Biochemist: A tyrosine sits between the two cysteines of the Cys-Pro-Tyr-Cys motif in our target, a thioredoxin family protein from a Marinimicrobia bacterium.

The target is: MWQKKKVEQVWYSNLDSAVVVADKVDKPLLVEFSASWCPYCKMLEDSTLANREVRKRLENFVLVRIDVDKFPSLADSLHANARKYGGVGIPNILFLKPNGEKIKHIIGFRDPDKFCTELDTLLQISQE

The starting minibinder, 63 residues long, is: RPAFELMDRMNDNLTEDQIYEVLDRSILEVLGKPAPPYAGVQIMYANPEVAARAREIVDEILA

Structure prediction before any mutation:
């Protein structure tokens, strides 16, 4: 029986390394902020981020996952008003251009169909 | 499901700062204390009274 080759997506845990890679390969970054105590982060990861149509699009991004408990200073620096508002909430996803410039933050859970539409739009924006 | 739809509406229609304010205000007004760091979305999803208050604030902003 022929078996399809498994596609493994790489998720960086170090943003600085990921930005260097993204610049070299000219790909935007997708940065997910999560924590082990976060059930809706788990739901996003197991449903939307694991969806086949979403995964196809994720190949066009350098993927980063930041645990907000392990890297609180980094997380705070990327949520400009986090200290004013208690850090808004996770899950959330930050999109950056290949040079590290912020494009957009998406807050909370997004289902696969909406997320695919968002990814398509953000890929277009990042190519400018 | 209604809280997920409210979050979709916020992402589509509000700035990042407005979303932060909606979550902070709704939680403070309903629970009497601020959210722990990074917990605001989880609280709104888990607490229908917070979600209902957040919807009222969003409706006011977009009126």
């Amino acid at each position: 029986m022929w078996q399809k080759k498994k596609v493994e997506q790489v998720w960086y845990s170090n943003l600085d390394s990921a930005v260097v890679v993204a610049d070299k390969v000219d790909k935007p970054l997708l940065v997910e902020f999560s924590a082990s105590w976060c059930p809706y982060c788990k739901m996003l990861e197991d449903s939307t981020l694991a969806n086949r149509e979403v995964r196809k699009r994720l190949e066009n991004f350098v993927l980063v996952r930041i645990d907000v408990d392990k890297f609180p200073s980094l997380a705070d620096s990327l949520h400009a008003n986090a200290r004013k508002y208690g850090g808004v909430g996770i899950p959330n996803i930050l999109f950056l251009k290949p040079n590290g410039e912020k494009i957009k933050h998406i807050i909370g859970f997004r289902d696969p169909d909406k997320f695919c539409t968002e990814l398509d739009t953000l890929l277009q924006i990042s190519q400018e | 499901r209604p809280a997920f739809e409210l979050m979709d509406r916020m992402n589509d229609n509000l700035t990042e700062d407005q979303i932060y304010e909606v979550l902070d205000r709704s939680i403070l007004e309903v629970l009497g204390k601020p959210a722990p760091p990074y917990a605001g979305v989880q609280i709104m999803y888990a607490n229908p009274e917070v979600a209902a208050r957040a919807r009222e604030i969003v409706d006011e902003i977009l009126a």

Structural biologist: Every structure and effect we discuss is computed, not measured.

Biochemist: The binder's Ala46, in helix 3, has no steady target contact. What does A46D do to binding strength?

Structural biologist: Predicted strength increases, and the edit carries forward. Asp46 rests against that motif tyrosine, the target's Tyr40, and hydrogen-bonds to it, which probably outweighs the hydrogen bonds lost from the binder's Gly40 and Gln42.

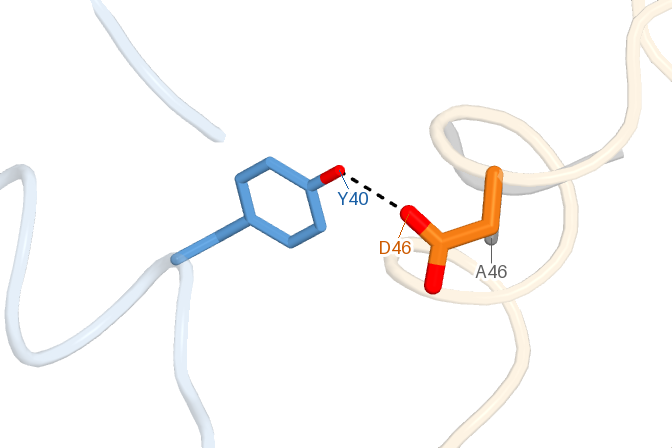
A46D beside the target's Tyr40, with the old side chain gray, the new one orange and the target blue. In every panel, a dashed line is a polar contact in that particular model; the description keeps to bonds found in a majority of the models.

Biochemist: In helix 1, Met7 and Asn11 contact the target's Ile107, while loop residue Tyr38 meets its Trp37, Val68, Asp76, Val88 and Ile90. Does M7I/N11Y/Y38I change the association's stability?

Structural biologist: It is predicted to be far less stable. No reliable pose emerges, so the contacts cannot single out a cause.

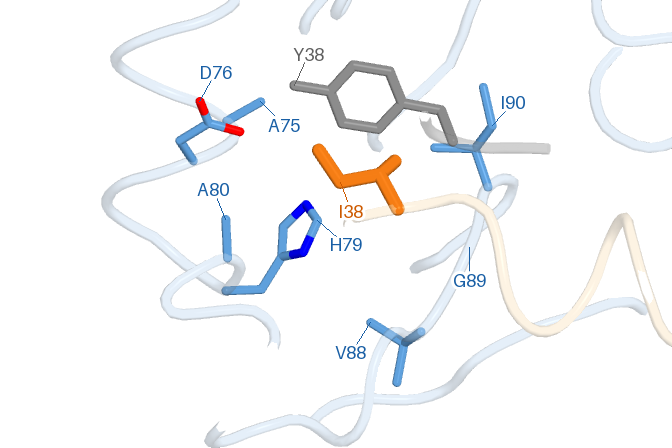
Y38I near the target's Asp76, Val88 and Ile90.

Biochemist: The binder's Asp8 pairs with the target's Arg110, Ile19 touches its Ile107, and Tyr45 lies against its Tyr40 and Phe109, hydrogen-bonding to the latter's backbone. How would D8E/I19L/Y45D fare?

Structural biologist: Likely far worse than the best design so far, with no dependable pose. Trading an aromatic ring for a short, charged side chain is the harshest change, though no edit is isolated.

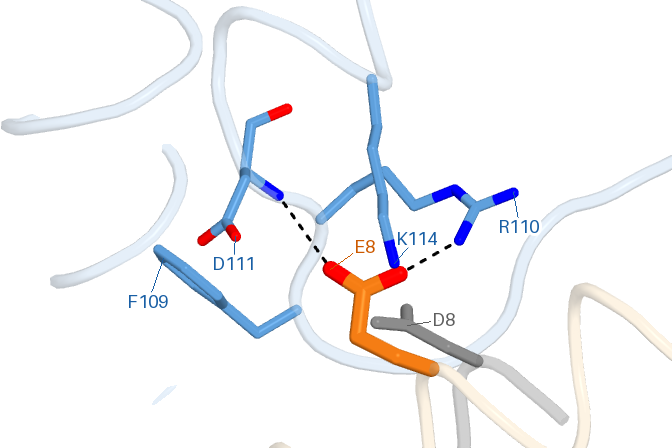
D8E near the target's Arg110, Asp111 and Lys114.

Biochemist: The binder's Tyr38 hydrogen-bonds to the target's Asp76 beside a hydrophobic patch. Does Y38N make it stick better?

Structural biologist: No, predicted binding stays roughly level. Asn38 still touches the target's Trp37, Val68 and Ile90, and bonds backbone to backbone with Ile90, so the ring seems dispensable.

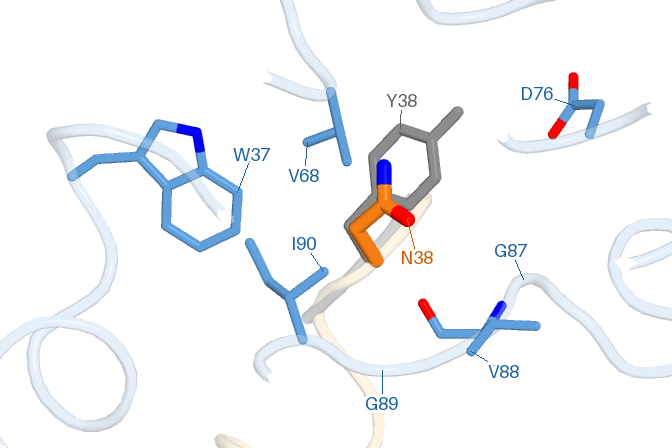
Y38N among the target's Trp37, Val68 and Ile90.

Biochemist: The binder's Arg1 has no steady partner, Met7 touches the target's Ile107, and Tyr45 spans its Tyr40 and Phe109. Does the R1Q/M7K/Y45M mutant bind better?

Structural biologist: No, it is predicted to be far worse and cannot be placed reliably. Charge at a hydrophobic contact and removal of the tyrosine could both contribute.

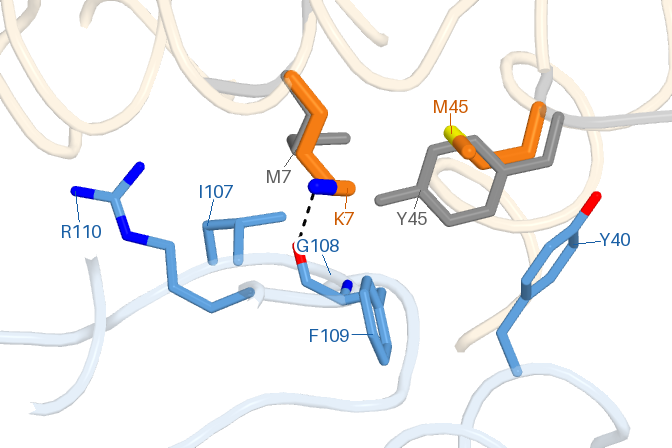
M7K/Y45M near the target's Tyr40, Ile107 and Phe109.

Biochemist: The binder's Asp12 pairs with the target's Arg110 and Lys114. In helix 3, Val41 touches the target's Gly89, and Gln42 its Pro39 and Tyr40. How does D12E/V41Q/Q42Y affect binding strength?

Structural biologist: Computed strength falls sharply. Glu12 keeps the salt bridges, Gln41 hydrogen-bonds to the target's backbone, and Tyr42 reaches its Trp37. But Asn11, Glu21 and Tyr45 of the binder lose packing, suggesting that the larger side chains disturb the fit.

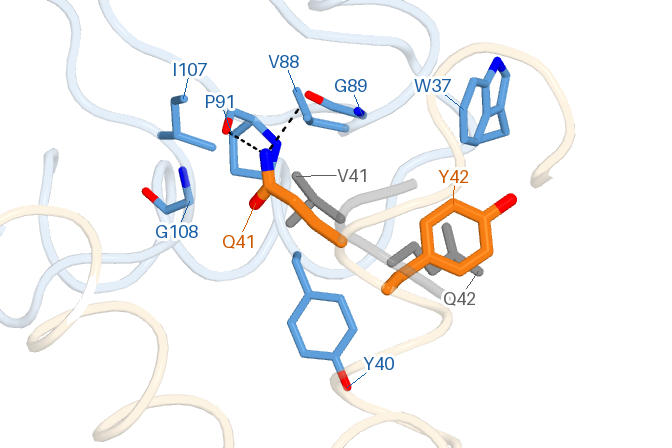
V41Q/Q42Y with the target's Trp37, Tyr40 and Gly89.

Biochemist: Tyr20, in helix 2, touches the target's Tyr85 and Ile107, while the binder's Gln42 and Tyr45 share the motif tyrosine. How would Y20L/Q42F/Y45A compare?

Structural biologist: Likely much worse than the best design so far. Phe42 keeps the old partners, but Leu20 leaves the target's Ile107 and Ala45 leaves its Phe109. Either loss could matter.

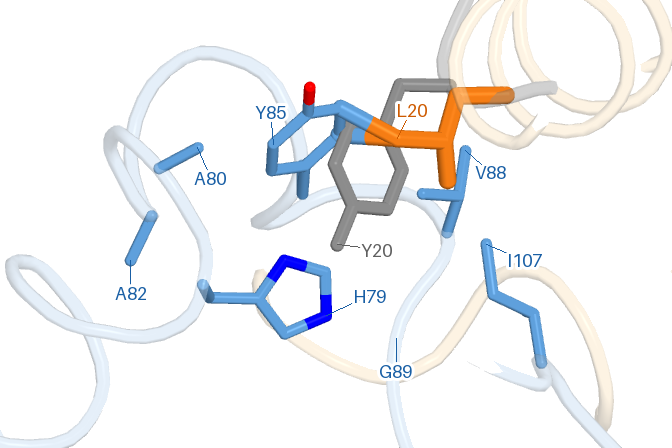
Y20L near the target's Tyr85, Val88 and Ile107.

Biochemist: The binder's Asn11 lies along the target's Ile106 and Ile107, Glu16 engages its Lys102 and His105, and Ala39 grazes its Trp37. Does N11E/E16D/A39H improve binding?

Structural biologist: No, modelled binding gets much worse. His39 meets the target's Trp37, but Asp16 scarcely reaches its His105, and Glu11 takes over its Arg110 from the binder's Asp12. The neighbouring acids may compete.

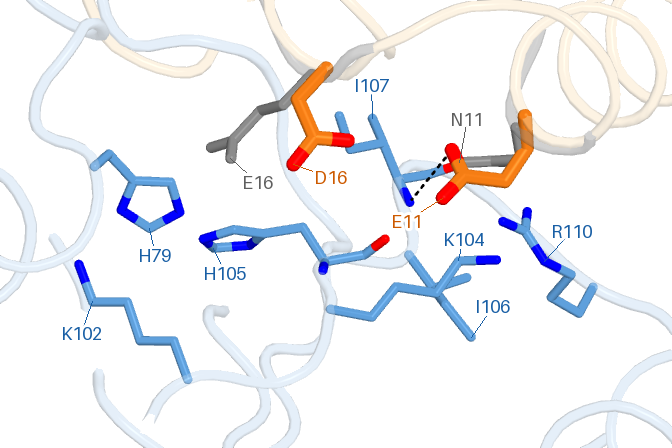
N11E/E16D with the target's Lys102, His105 and Arg110.

Biochemist: Pro37, in the binder's loop, only brushes the target's Trp37 and Gly86. Is binding better with P37F?

Structural biologist: No, it is predicted to be about the same. Phe37 leans on the target's Arg83 and Gly86, contacts that apparently add little.

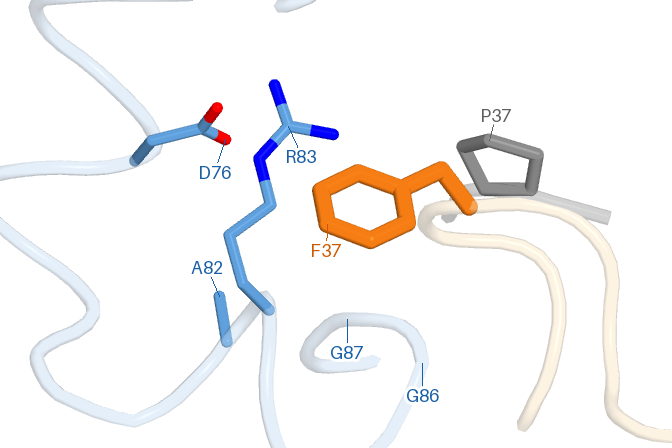
P37F beside the target's Arg83 and Gly86.

Biochemist: Glu16, in helix 2, forms a salt bridge with the target's Lys102 and a hydrogen bond with its His105. What is the impact of E16I?

Structural biologist: Predicted strength is essentially unaffected. Ile16 sits against the target's His105 and Ile107, perhaps trading polar bonds for comparable packing.

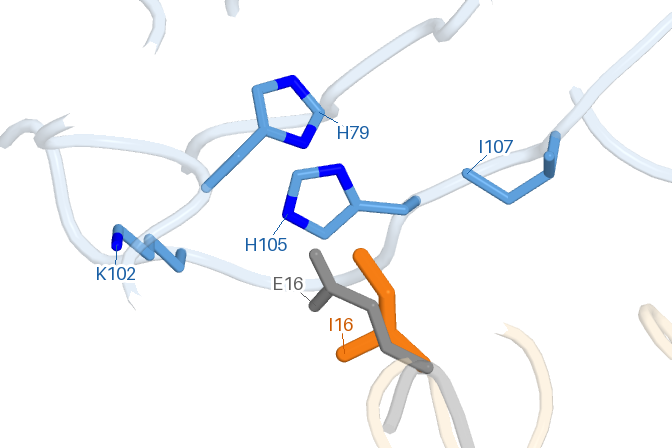
E16I near the target's Lys102, His105 and Ile107.

Biochemist: So the binder still has Glu16 on those partners and Ala39 grazing the target's Trp37, while Met44 in helix 3 has no steady contact. Does E16S/A39Y/M44F change the association's stability?

Structural biologist: The modelled association becomes more stable, and these edits join A46D in the best design so far. Ser16 touches the target's His105 and Ile107, Tyr39 lies against its Trp37, and Phe44 finds no steady partner. The aromatic pairing plausibly helps, but the credit belongs to the set.

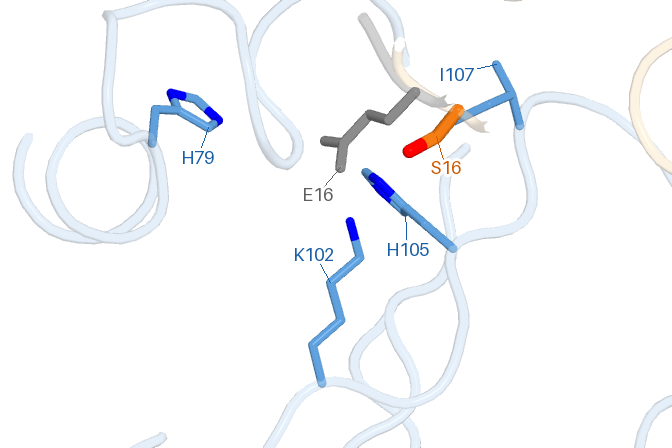
E16S near the target's Lys102, His105 and Ile107.

Biochemist: The binder's Asp12 bridges the target's Arg110 and Lys114, close to its like-charged Glu118. How would D12E fare alone?

Structural biologist: Likely on par with the best design so far. Both salt bridges survive, so the extra length seems harmless. That points toward the helix 3 edits in D12E/V41Q/Q42Y, although the background differs.

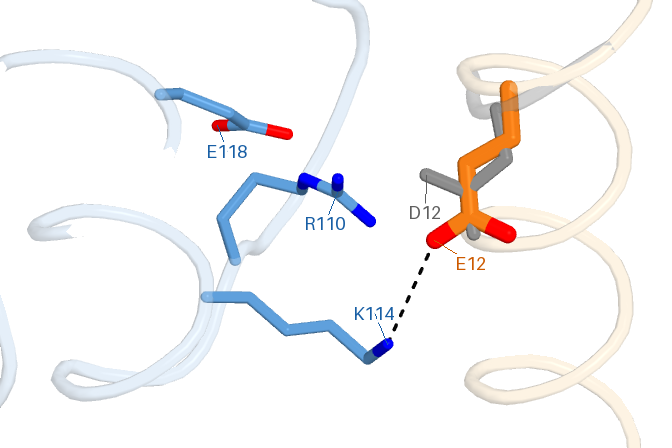
D12E with the target's Arg110, Lys114 and Glu118.

Biochemist: The binder's Asp46 hydrogen-bonds to the target's Tyr40. Does D46N tighten binding?

Structural biologist: No, expected binding hardly moves. Asn46 keeps the bond and the packing, suggesting that these, more than charge, explain the advantage over alanine.

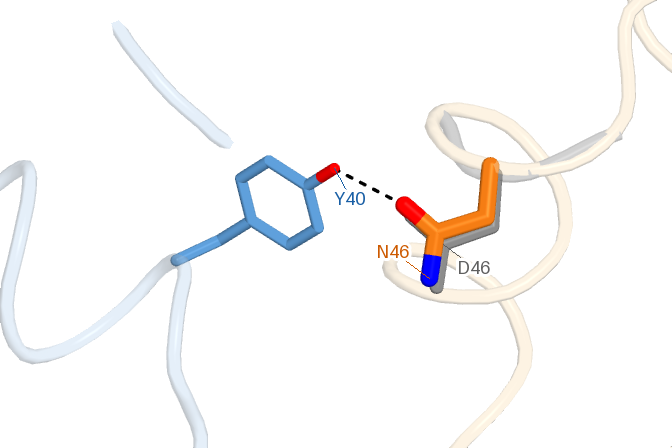
D46N beside the target's Tyr40.

Biochemist: The binder's Pro37 now lacks a steady target contact. Does the P37A mutant bind better?

Structural biologist: No, the prediction is about the same. Ala37 just skims the target's Gly86 and Val88. With phenylalanine also tolerated, this position looks peripheral.

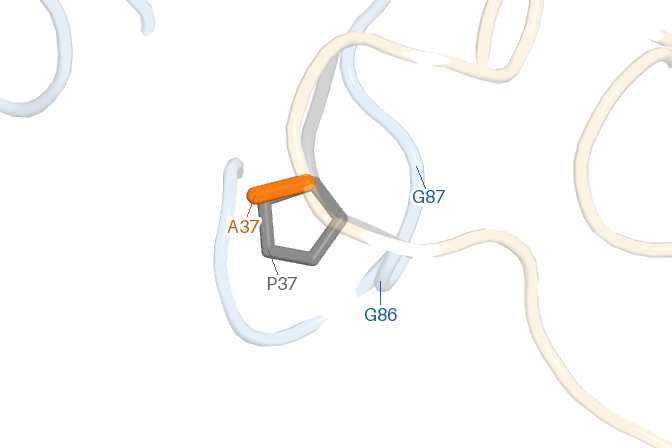
P37A near the target's Gly86 and Gly87.

Biochemist: Tyr45, in helix 3, rests on the target's Tyr40 and hydrogen-bonds to its Phe109 backbone. What does Y45R do to binding strength?

Structural biologist: Predicted strength drops steeply. Arg45 makes no steady contact, the binder shifts, and its Tyr38 loses a backbone bond to the target's Ile90. This lone edit suggests that Tyr45 anchors the pose.

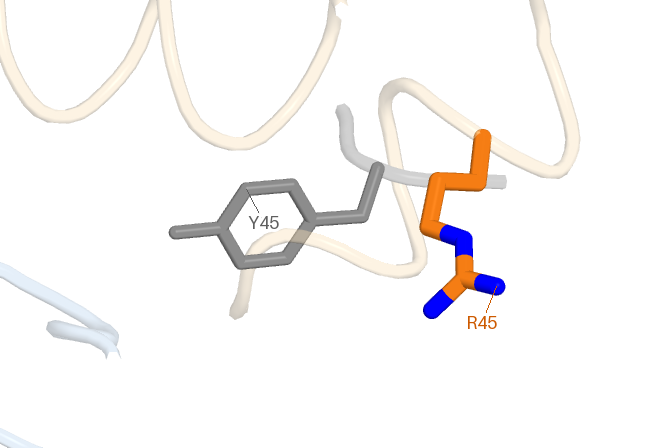
Y45R, with the old binder laid onto the new pose.

Biochemist: The binder's Asp8 pairs with the target's Arg110 but sits near its Asp111. Does D8Q make the association less stable?

Structural biologist: No, computed stability is about the same. Gln8 hydrogen-bonds to the target's Arg110 and Phe109 backbone. Those bonds and reduced repulsion may offset the lost salt bridge.

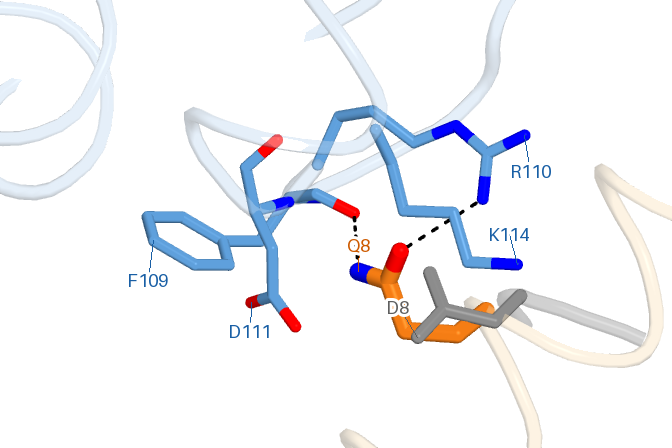
D8Q with the target's Phe109, Arg110 and Asp111.

Biochemist: The binder's Phe4 nestles among the target's Tyr40, Met43 and Phe109, Asp24 pairs with its Arg83, and Tyr45 bonds to its Phe109 backbone. How would F4I/D24Q/Y45F fare?

Structural biologist: Likely far worse than the best design so far. Ile4 loses the target's Met43, Gln24 swaps the salt bridge for packing, and Phe45 has no steady contact. The tyrosine hydroxyl may matter, but its removal is not isolated.

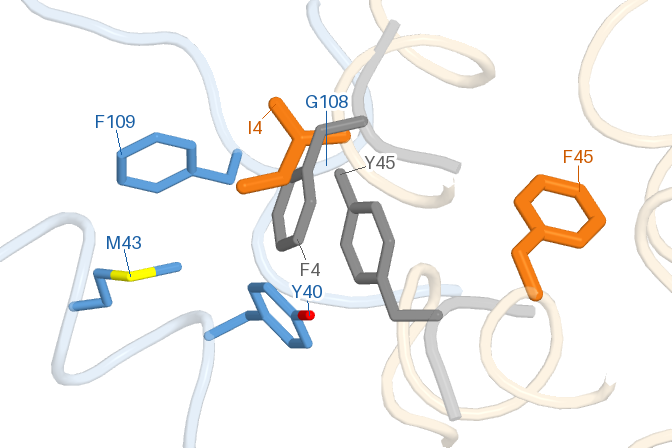
F4I/Y45F near the target's Tyr40, Met43 and Phe109.

Biochemist: The binder's Tyr38 now touches the target's Trp37, Val68, Ala75 and Ile90, with backbone bonds to its Val88 and Ile90. Does Y38K make it stick better?

Structural biologist: No, predicted binding stays roughly where it is. Lys38 still touches the target's Trp37 and Val68, pairs with its Asp69 and bonds to its Gly86 backbone, which probably compensates.

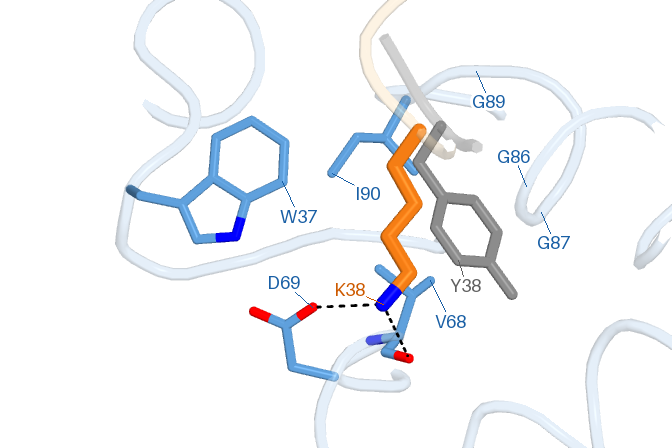
Y38K among the target's Trp37, Val68, Asp69 and Gly86.

Biochemist: Which design is best overall?

Structural biologist: The one carrying E16S/A39Y/M44F/A46D. Its interface is confidently modelled, and it is predicted to bind far better than the start.

Its sequence is: RPAFELMDRMNDNLTSDQIYEVLDRSILEVLGKPAPPYYGVQIFYDNPEVAARAREIVDEILA

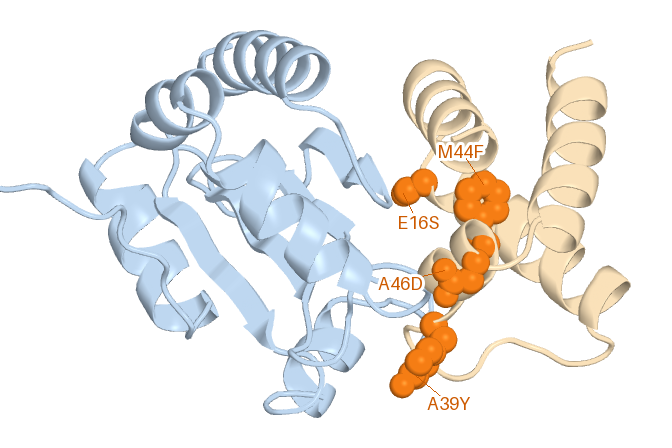
The final complex, with the target pale blue, the binder pale orange and side chains that differ from the start as orange spheres.

Biochemist: What does this target want from a binder?

Structural biologist: The predictions favor surrounding the target's Tyr40 with the binder's Phe4, Gln42, Tyr45 and a small hydrogen-bonding residue, aspartate or asparagine, at 46. Tyr45, which also reaches the target's Phe109 backbone, looks the least negotiable: every mutant replacing it fares far worse, though only Y45R changes it alone.

The binder's Met7, Asn11, Ile19 and Tyr20 cover the target's strand around Ile107 with packing and a hydrogen bond to its backbone, but their individual worth is untested. Ser16, Phe44 and Tyr39, the last against the target's Trp37, are favored as a group. Facing the target's Arg110, either acid suits binder position 12, and aspartate or glutamine suits 8. Position 37 is permissive, and 38 accepts tyrosine, asparagine or lysine.

The predictions argue against replacing Tyr45 and, more tentatively, against enlarging 41 and 42 together or crowding another acid beside Asp12. Added contacts seem of little use when they displace existing ones.